A nanobody against a Sulfuricurvum peptidase S26 protein

Our target was the peptidase S26 domain-containing protein from Sulfuricurvum sp. IAE1, possibly just one domain of it: MGMKISRQSLKPVFRSKLLWAGLAWVALFPTVYEALPTRIELTMDHSLEHSVWLTHKPFDPAKDQYGVFAPTVKNEYTRDVKYLFKEIGCRGGQELQSSITGEYFCESKYLGSAKPTDKNGKPVEHFVFNGIIPEGSFFMVGTHERSYDSRYYGFVRADQIERGARPLW

Here is the starting nanobody, numbered sequentially along its chain: QVQLQESGGGLVQAGGSLRLSCAASGTISSIKFTGWYRQAPGKEREFVATINRSGKTSYADSVKGRFTISRDNAKNTVYLQMNSLKPEDTAVYYCAVLVKGYGYELYWGQGTQVTVSS

Every structure and binding outcome that follows was predicted by computation, and none was measured.

In the first round, K32N, F33H and L106M in the binder were expected to raise affinity for the target by a large margin. In CDR1, position 32 gave up a salt bridge with the target's E95 and was left grazing Q97. Next door, F33 had rested against the target's F105 and S108. Histidine kept those contacts and, having ring nitrogens, added hydrogen bonds to Q97 and the backbone of E107. In CDR3, the longer methionine at 106 still met the target's F105 and also reached E103, while the binder's framework residue E44 settled against the target's E145. The histidine is a tempting explanation, but the three substitutions came together and shared the credit. This design became the baseline.

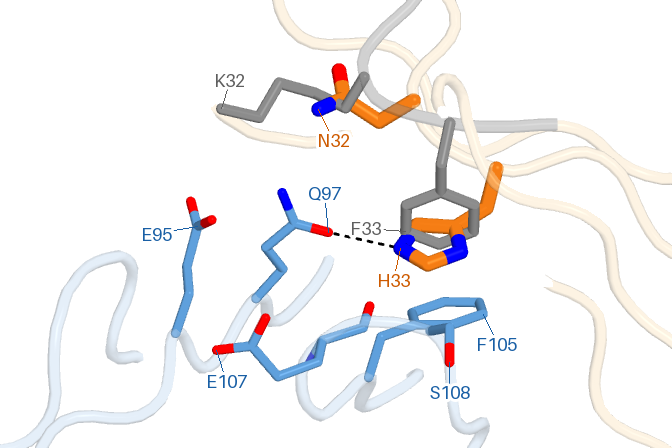
F33H and K32N near the target's E95, Q97, F105, E107 and S108, with old side chains in gray, new ones in orange and target residues in blue. The close-ups each come from a single predicted structure, whose polar contacts are dashed; some don't hold up in repeat predictions, and the text doesn't count them.

Under N32S, K56L and L98I, predicted binding was far worse. The binder's N32 and, in CDR2, K56 had only brushed the target, whereas L98 in CDR3 had nestled against the target's Q97, S99 and F105. That made position 98 the natural suspect, but the variant had no reliable placement on the target, so there were no new contacts to inspect. The baseline stayed.

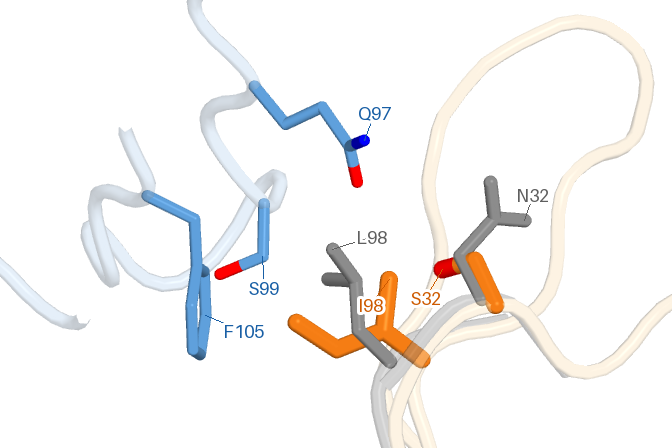
L98I and N32S beside the target's Q97, S99 and F105.

Next we evaluated S58A, in CDR2. This binder was predicted to bind far more weakly than the baseline. Serine had made only glancing contact with the target's S108 and K109, and alanine did the same. All that had gone was a hydroxyl group, and the contacts did not explain why it should cost so much. We kept the serine.

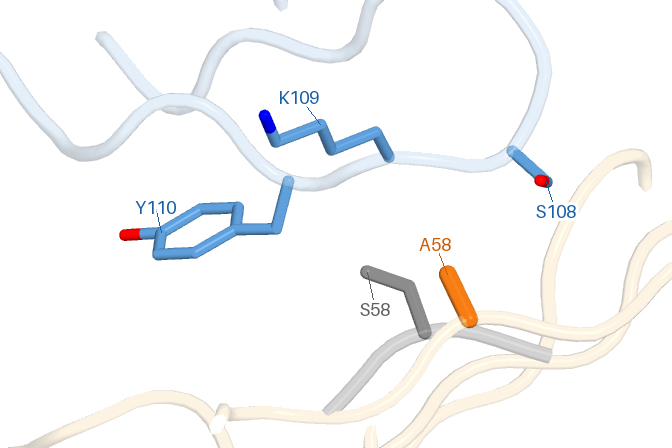
S58A beside the target's S108, K109 and Y110.

T50P and Y104K were expected to lower affinity sharply. T50, in CDR2, had been hydrogen-bonded to the backbone of the target's S108. Y104, in CDR3, had lain against the target's Q97, S99 and N130, with a hydrogen bond to Q97 and a main-chain hydrogen bond to I100. Proline has no hydroxyl or backbone NH to donate, and lysine replaces a broad ring with a flexible, charged chain. Either could have been why no dependable complex emerged, and neither was kept.

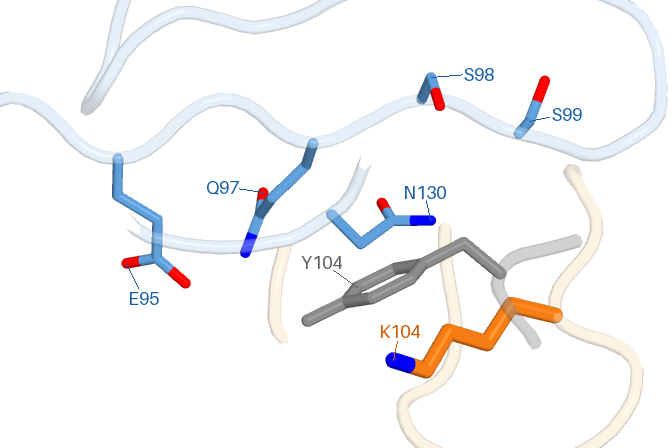
Y104K, laid onto the earlier design's pose, near the target's Q97, S99 and N130.

With S58I, modelled binding was worse. Isoleucine did press against the target's S108 and K109, which serine had only skimmed, and the binder's N32 gained a hydrogen bond to Q97. But look at what happened elsewhere. H33 lost its hydrogen bonds to the target's Q97 and E107, and L98 lost touch with S99. The extra bulk seems to have shifted the binder, buying local contact at the expense of more useful interactions. The baseline held.

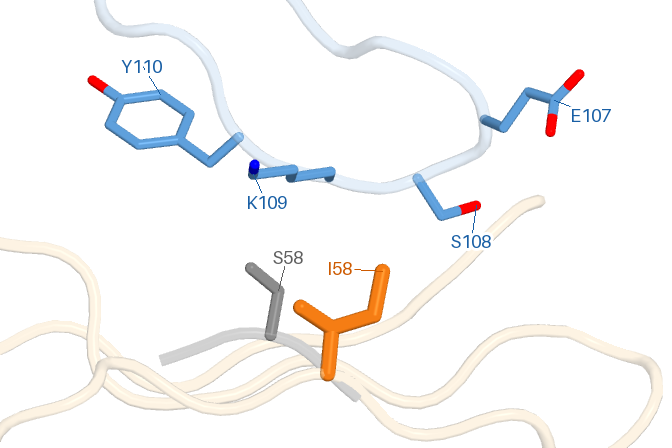
S58I beside the target's E107, S108, K109 and Y110.

We then evaluated H33V with N52Y, and this binder was computed to bind much more weakly than the baseline. Valine has neither the ring that H33 laid against the target's F105 and S108 nor its hydrogen-bonding nitrogens. In CDR2, tyrosine put a large ring where N52 had just skirted the target's E107 and S108. No trustworthy binding arrangement was found, so lost bonds and crowding both remained possible causes. We dropped the pair.

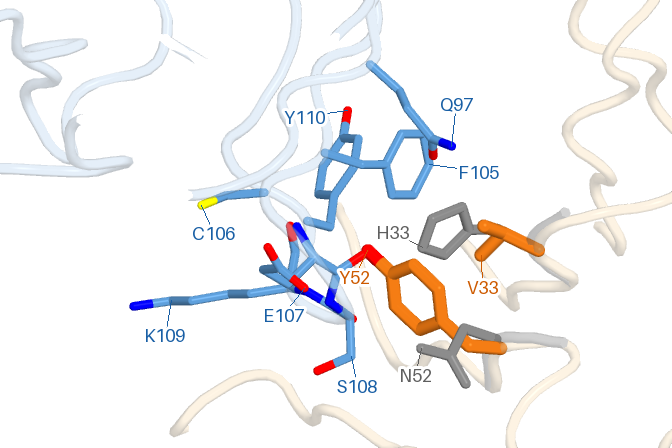
H33V and N52Y, laid onto the earlier design's pose, near the target's Q97, F105, E107 and S108.

S58G and M106L were expected to reduce affinity greatly, and the variant could not be placed on the target with confidence. Glycine removed the small side chain beside the target's S108 and K109. Leucine restored the starting residue at 106, which back then had reached the target's F105 but not E103. Since S58A alone had been so costly, this round could not establish the worth of methionine. The baseline was unchanged.

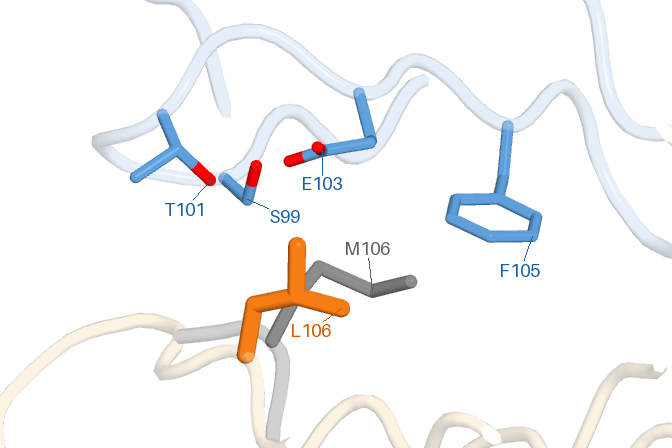
M106L, laid onto the earlier design's pose, beside the target's S99, T101, E103 and F105.

Under H33F, Y102P and M106Q, predicted binding was far worse, with no credible docked structure. Phenylalanine at 33 kept a ring but could not make histidine's hydrogen bonds. Glutamine at 106 offered a polar amide where methionine had lain against the target's E103 and F105. The binder's Y102, in CDR3, had no consistent target contact to lose. Suspicion fell on positions 33 and 106, though nothing here separated the three, and the variant was set aside.

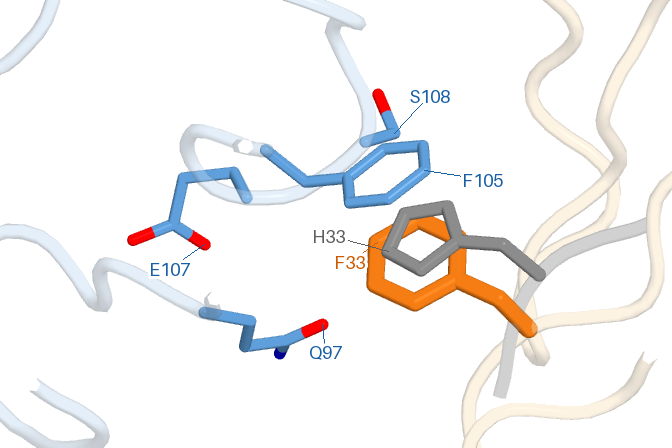
H33F near the target's Q97, F105, E107 and S108.

We evaluated N32Y with N52P, which gave a binder predicted to bind far more weakly than the baseline. Yet Y32 hydrogen-bonded to the target's E95 and leaned on Q97, and P52 sat against S108, where both asparagines had made only faint contact. So the contacts did not account for the loss. Proline may have strained CDR2, or tyrosine may have been too bulky, but those are guesses. Both asparagines stayed.

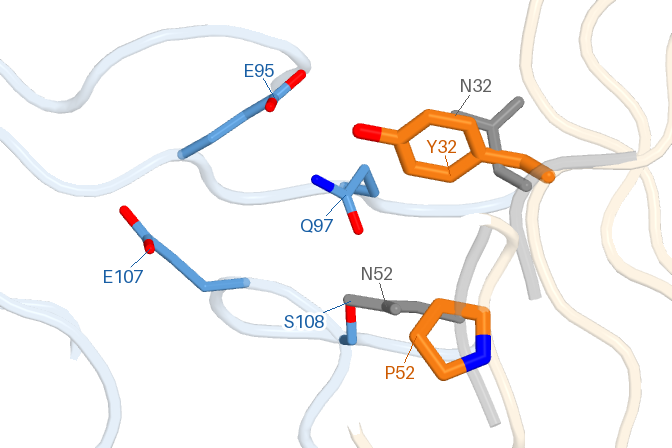
N32Y and N52P near the target's E95, Q97, E107 and S108.

K56L in the binder was expected to leave affinity essentially intact. Lysine and leucine alike only grazed the target's S108, so the charge here appeared to matter little. That suggested the loss in the second round had come from N32S, L98I or both. With no clear gain, we retained the lysine.

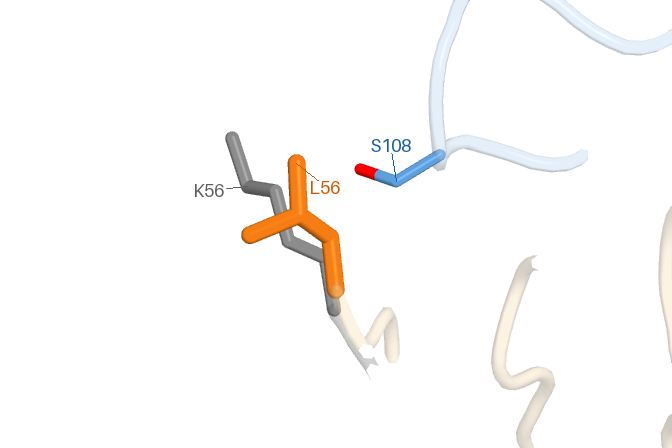
K56L beside the target's S108.

Under Y102P alone, predicted binding was better. Neither tyrosine nor proline made a lasting contact with the target, so the explanation had to be indirect. Proline restricts the backbone, and it may have helped hold CDR3 in a shape that presented Y104 and M106 well. Notice that this same substitution had been part of a much poorer variant, where its companions now looked responsible. This became the baseline.

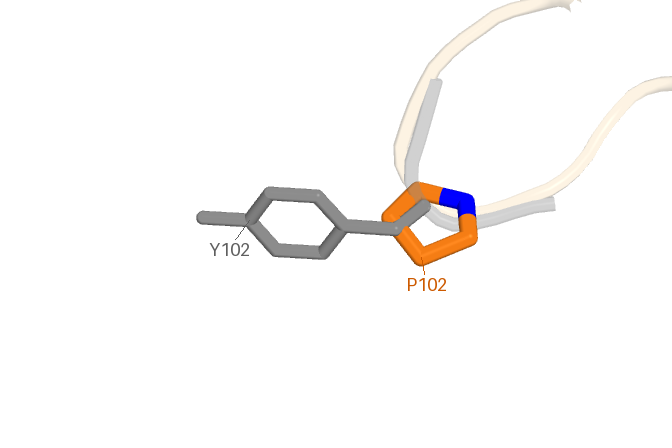
Y102P, with no target residue close enough to be drawn.

We then evaluated N32V with G103T. This binder was predicted to bind more strongly than the baseline. Valine brushed the target's Q97 just as asparagine had, and the binder's position 103 had no steady contact before or after. The binder's L98 even lost its contact with Q97, so the interface offered no explanation. Both new residues branch at the beta carbon and might have steadied their loops, particularly threonine in place of flexible glycine. We could not apportion the gain, and carried both forward.

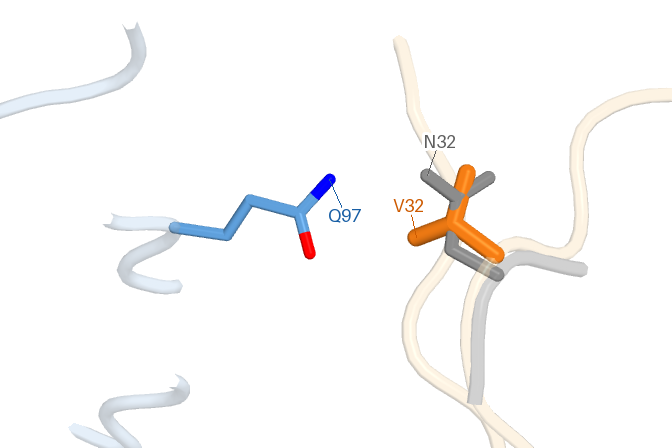
N32V beside the target's Q97.

L98I on its own was expected to lower affinity drastically. Leucine had fitted against the target's S99 and F105, and with isoleucine there was no reliable pose at all. These side chains are isomers and similarly hydrophobic, but isoleucine branches closer to the backbone. The inference was that shape mattered here, either for meeting the target's ring or for supporting CDR3. It could also have accounted for the second round. Leucine stayed.

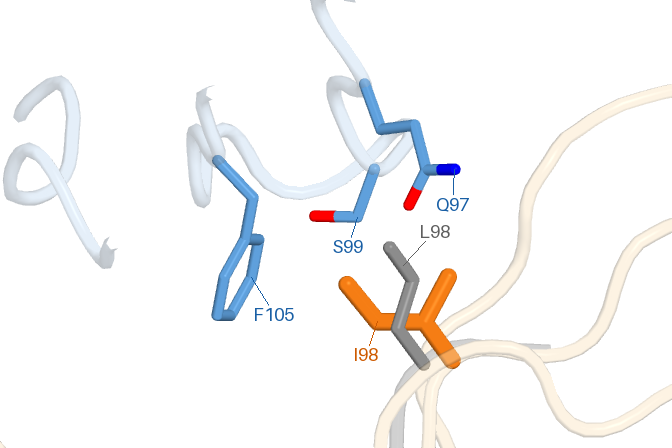
L98I beside the target's Q97, S99 and F105.

With H33F, T103S and M106D, modelled binding was much worse, and no convincing complex formed. Once again position 33 lost its ability to hydrogen-bond to the target's Q97 and E107. Aspartate at 106 brought a short, negative side chain to the spot beside the target's acidic E103 and hydrophobic F105, a poor chemical match for both. T103S trimmed a binder residue that had no stable contact. The individual costs were unknown, and none was adopted.

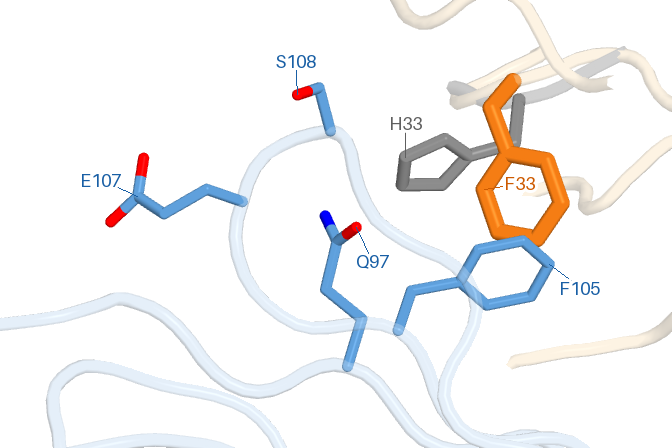
H33F, laid onto the earlier design's pose, near the target's Q97, F105, E107 and S108.

We evaluated T50Q, S58M and E105F, and this binder was computed to bind far more weakly than the baseline. All three original residues had touched the target only lightly: T50 at F105, S108 and Y110, S58 at S108 and K109, and the binder's E105, in CDR3, at S99 and I100. Every replacement was larger, and the variant found no dependable placement. Crowding was a plausible cause, since a light contact need not mean there is room to spare. The baseline stood.

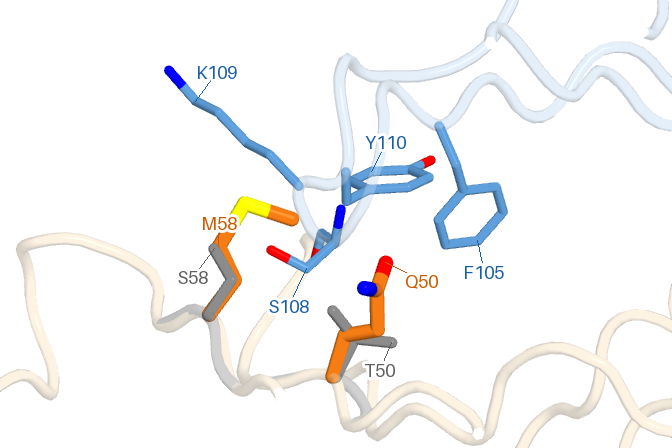
T50Q and S58M, laid onto the earlier design's pose, near the target's F105, S108, K109 and Y110.

H33Y, T50H and K56Q were expected to cost a great deal of affinity. Tyrosine at 33 lay against the target's Q97, F105 and E107 and kept the hydrogen bond to the E107 backbone, but lost the one to Q97 and the contact with S108. H50 rested on the target's Y110, Q56 skimmed S108 as lysine had, and the binder's S58 gained a hydrogen bond to the S108 backbone. Given the earlier tolerance at 56, the bulkier residues at 33 and 50 were the likelier causes. We kept none of them.

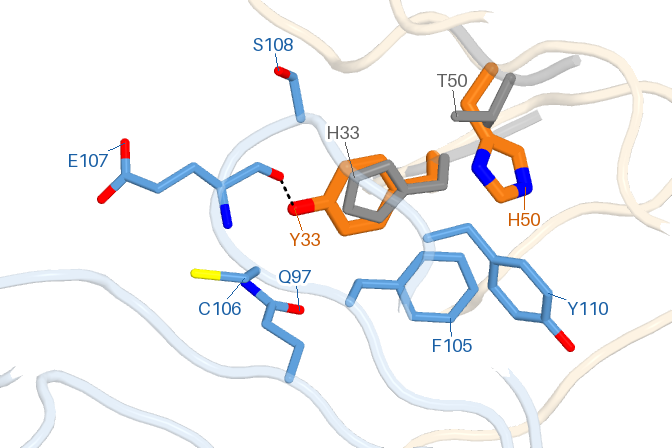
H33Y and T50H near the target's Q97, F105, E107, S108 and Y110.

Under V32T and Y104W, predicted binding was worse. Threonine grazed the target's Q97 as valine had. Tryptophan preserved tyrosine's contacts with the target's Q97 and N130 and its main-chain hydrogen bond to I100. The visible difference was that the binder's H33 no longer rested against the target's S108. The larger ring may have nudged the binder, though the added polarity at 32 could not be excluded. The baseline remained.

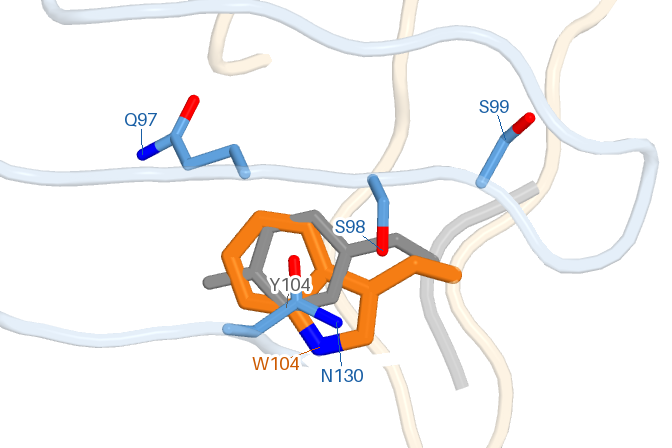
Y104W beside the target's Q97, S98, S99 and N130.

The best design overall was therefore the one from the twelfth round, carrying K32V, F33H, Y102P, G103T and L106M. It had a confidently modelled interface and was predicted to bind far better than the starting nanobody.

Its sequence was: QVQLQESGGGLVQAGGSLRLSCAASGTISSIVHTGWYRQAPGKEREFVATINRSGKTSYADSVKGRFTISRDNAKNTVYLQMNSLKPEDTAVYYCAVLVKGPTYEMYWGQGTQVTVSS

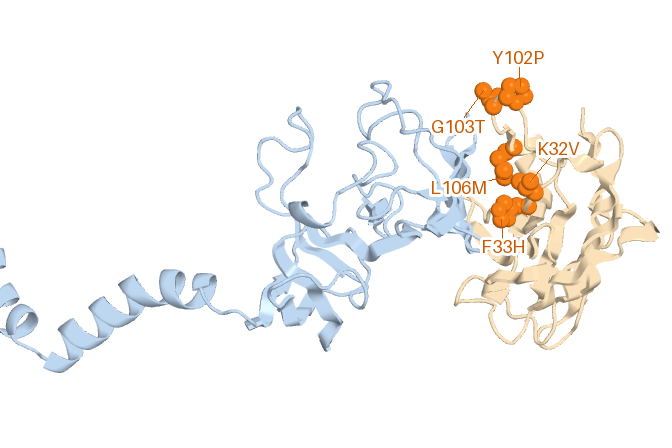
The whole final complex, with the target in pale blue, the binder in pale orange and the side chains that differ from the start as orange spheres.

So what did this target want? The predictions favored a binder gathered around the target's F105, with H33 as a compact ring that could also hydrogen-bond to Q97 and the E107 backbone, leucine specifically at 98, and a long, flexible, nonpolar methionine at 106. They favored tyrosine at 104, lying against the target's Q97 and N130 with its backbone paired to I100. Support for 33, 104 and 106 came only from combined substitutions. The framework's Y37 and F47 met the target's Y110, and E44 formed a salt bridge with K115 despite sitting near the like-charged E145, but these were never varied.

Around that core, the predictions favored proline at the binder's 102, valine at 32 together with threonine at 103, and the original serine at 58, while 56 tolerated leucine. They argued against isoleucine at 98 and against either shrinking or enlarging 58. Less directly, they discouraged replacing H33, putting polar or acidic residues at 106, and adding bulk at 50 or 52 merely to make more contact.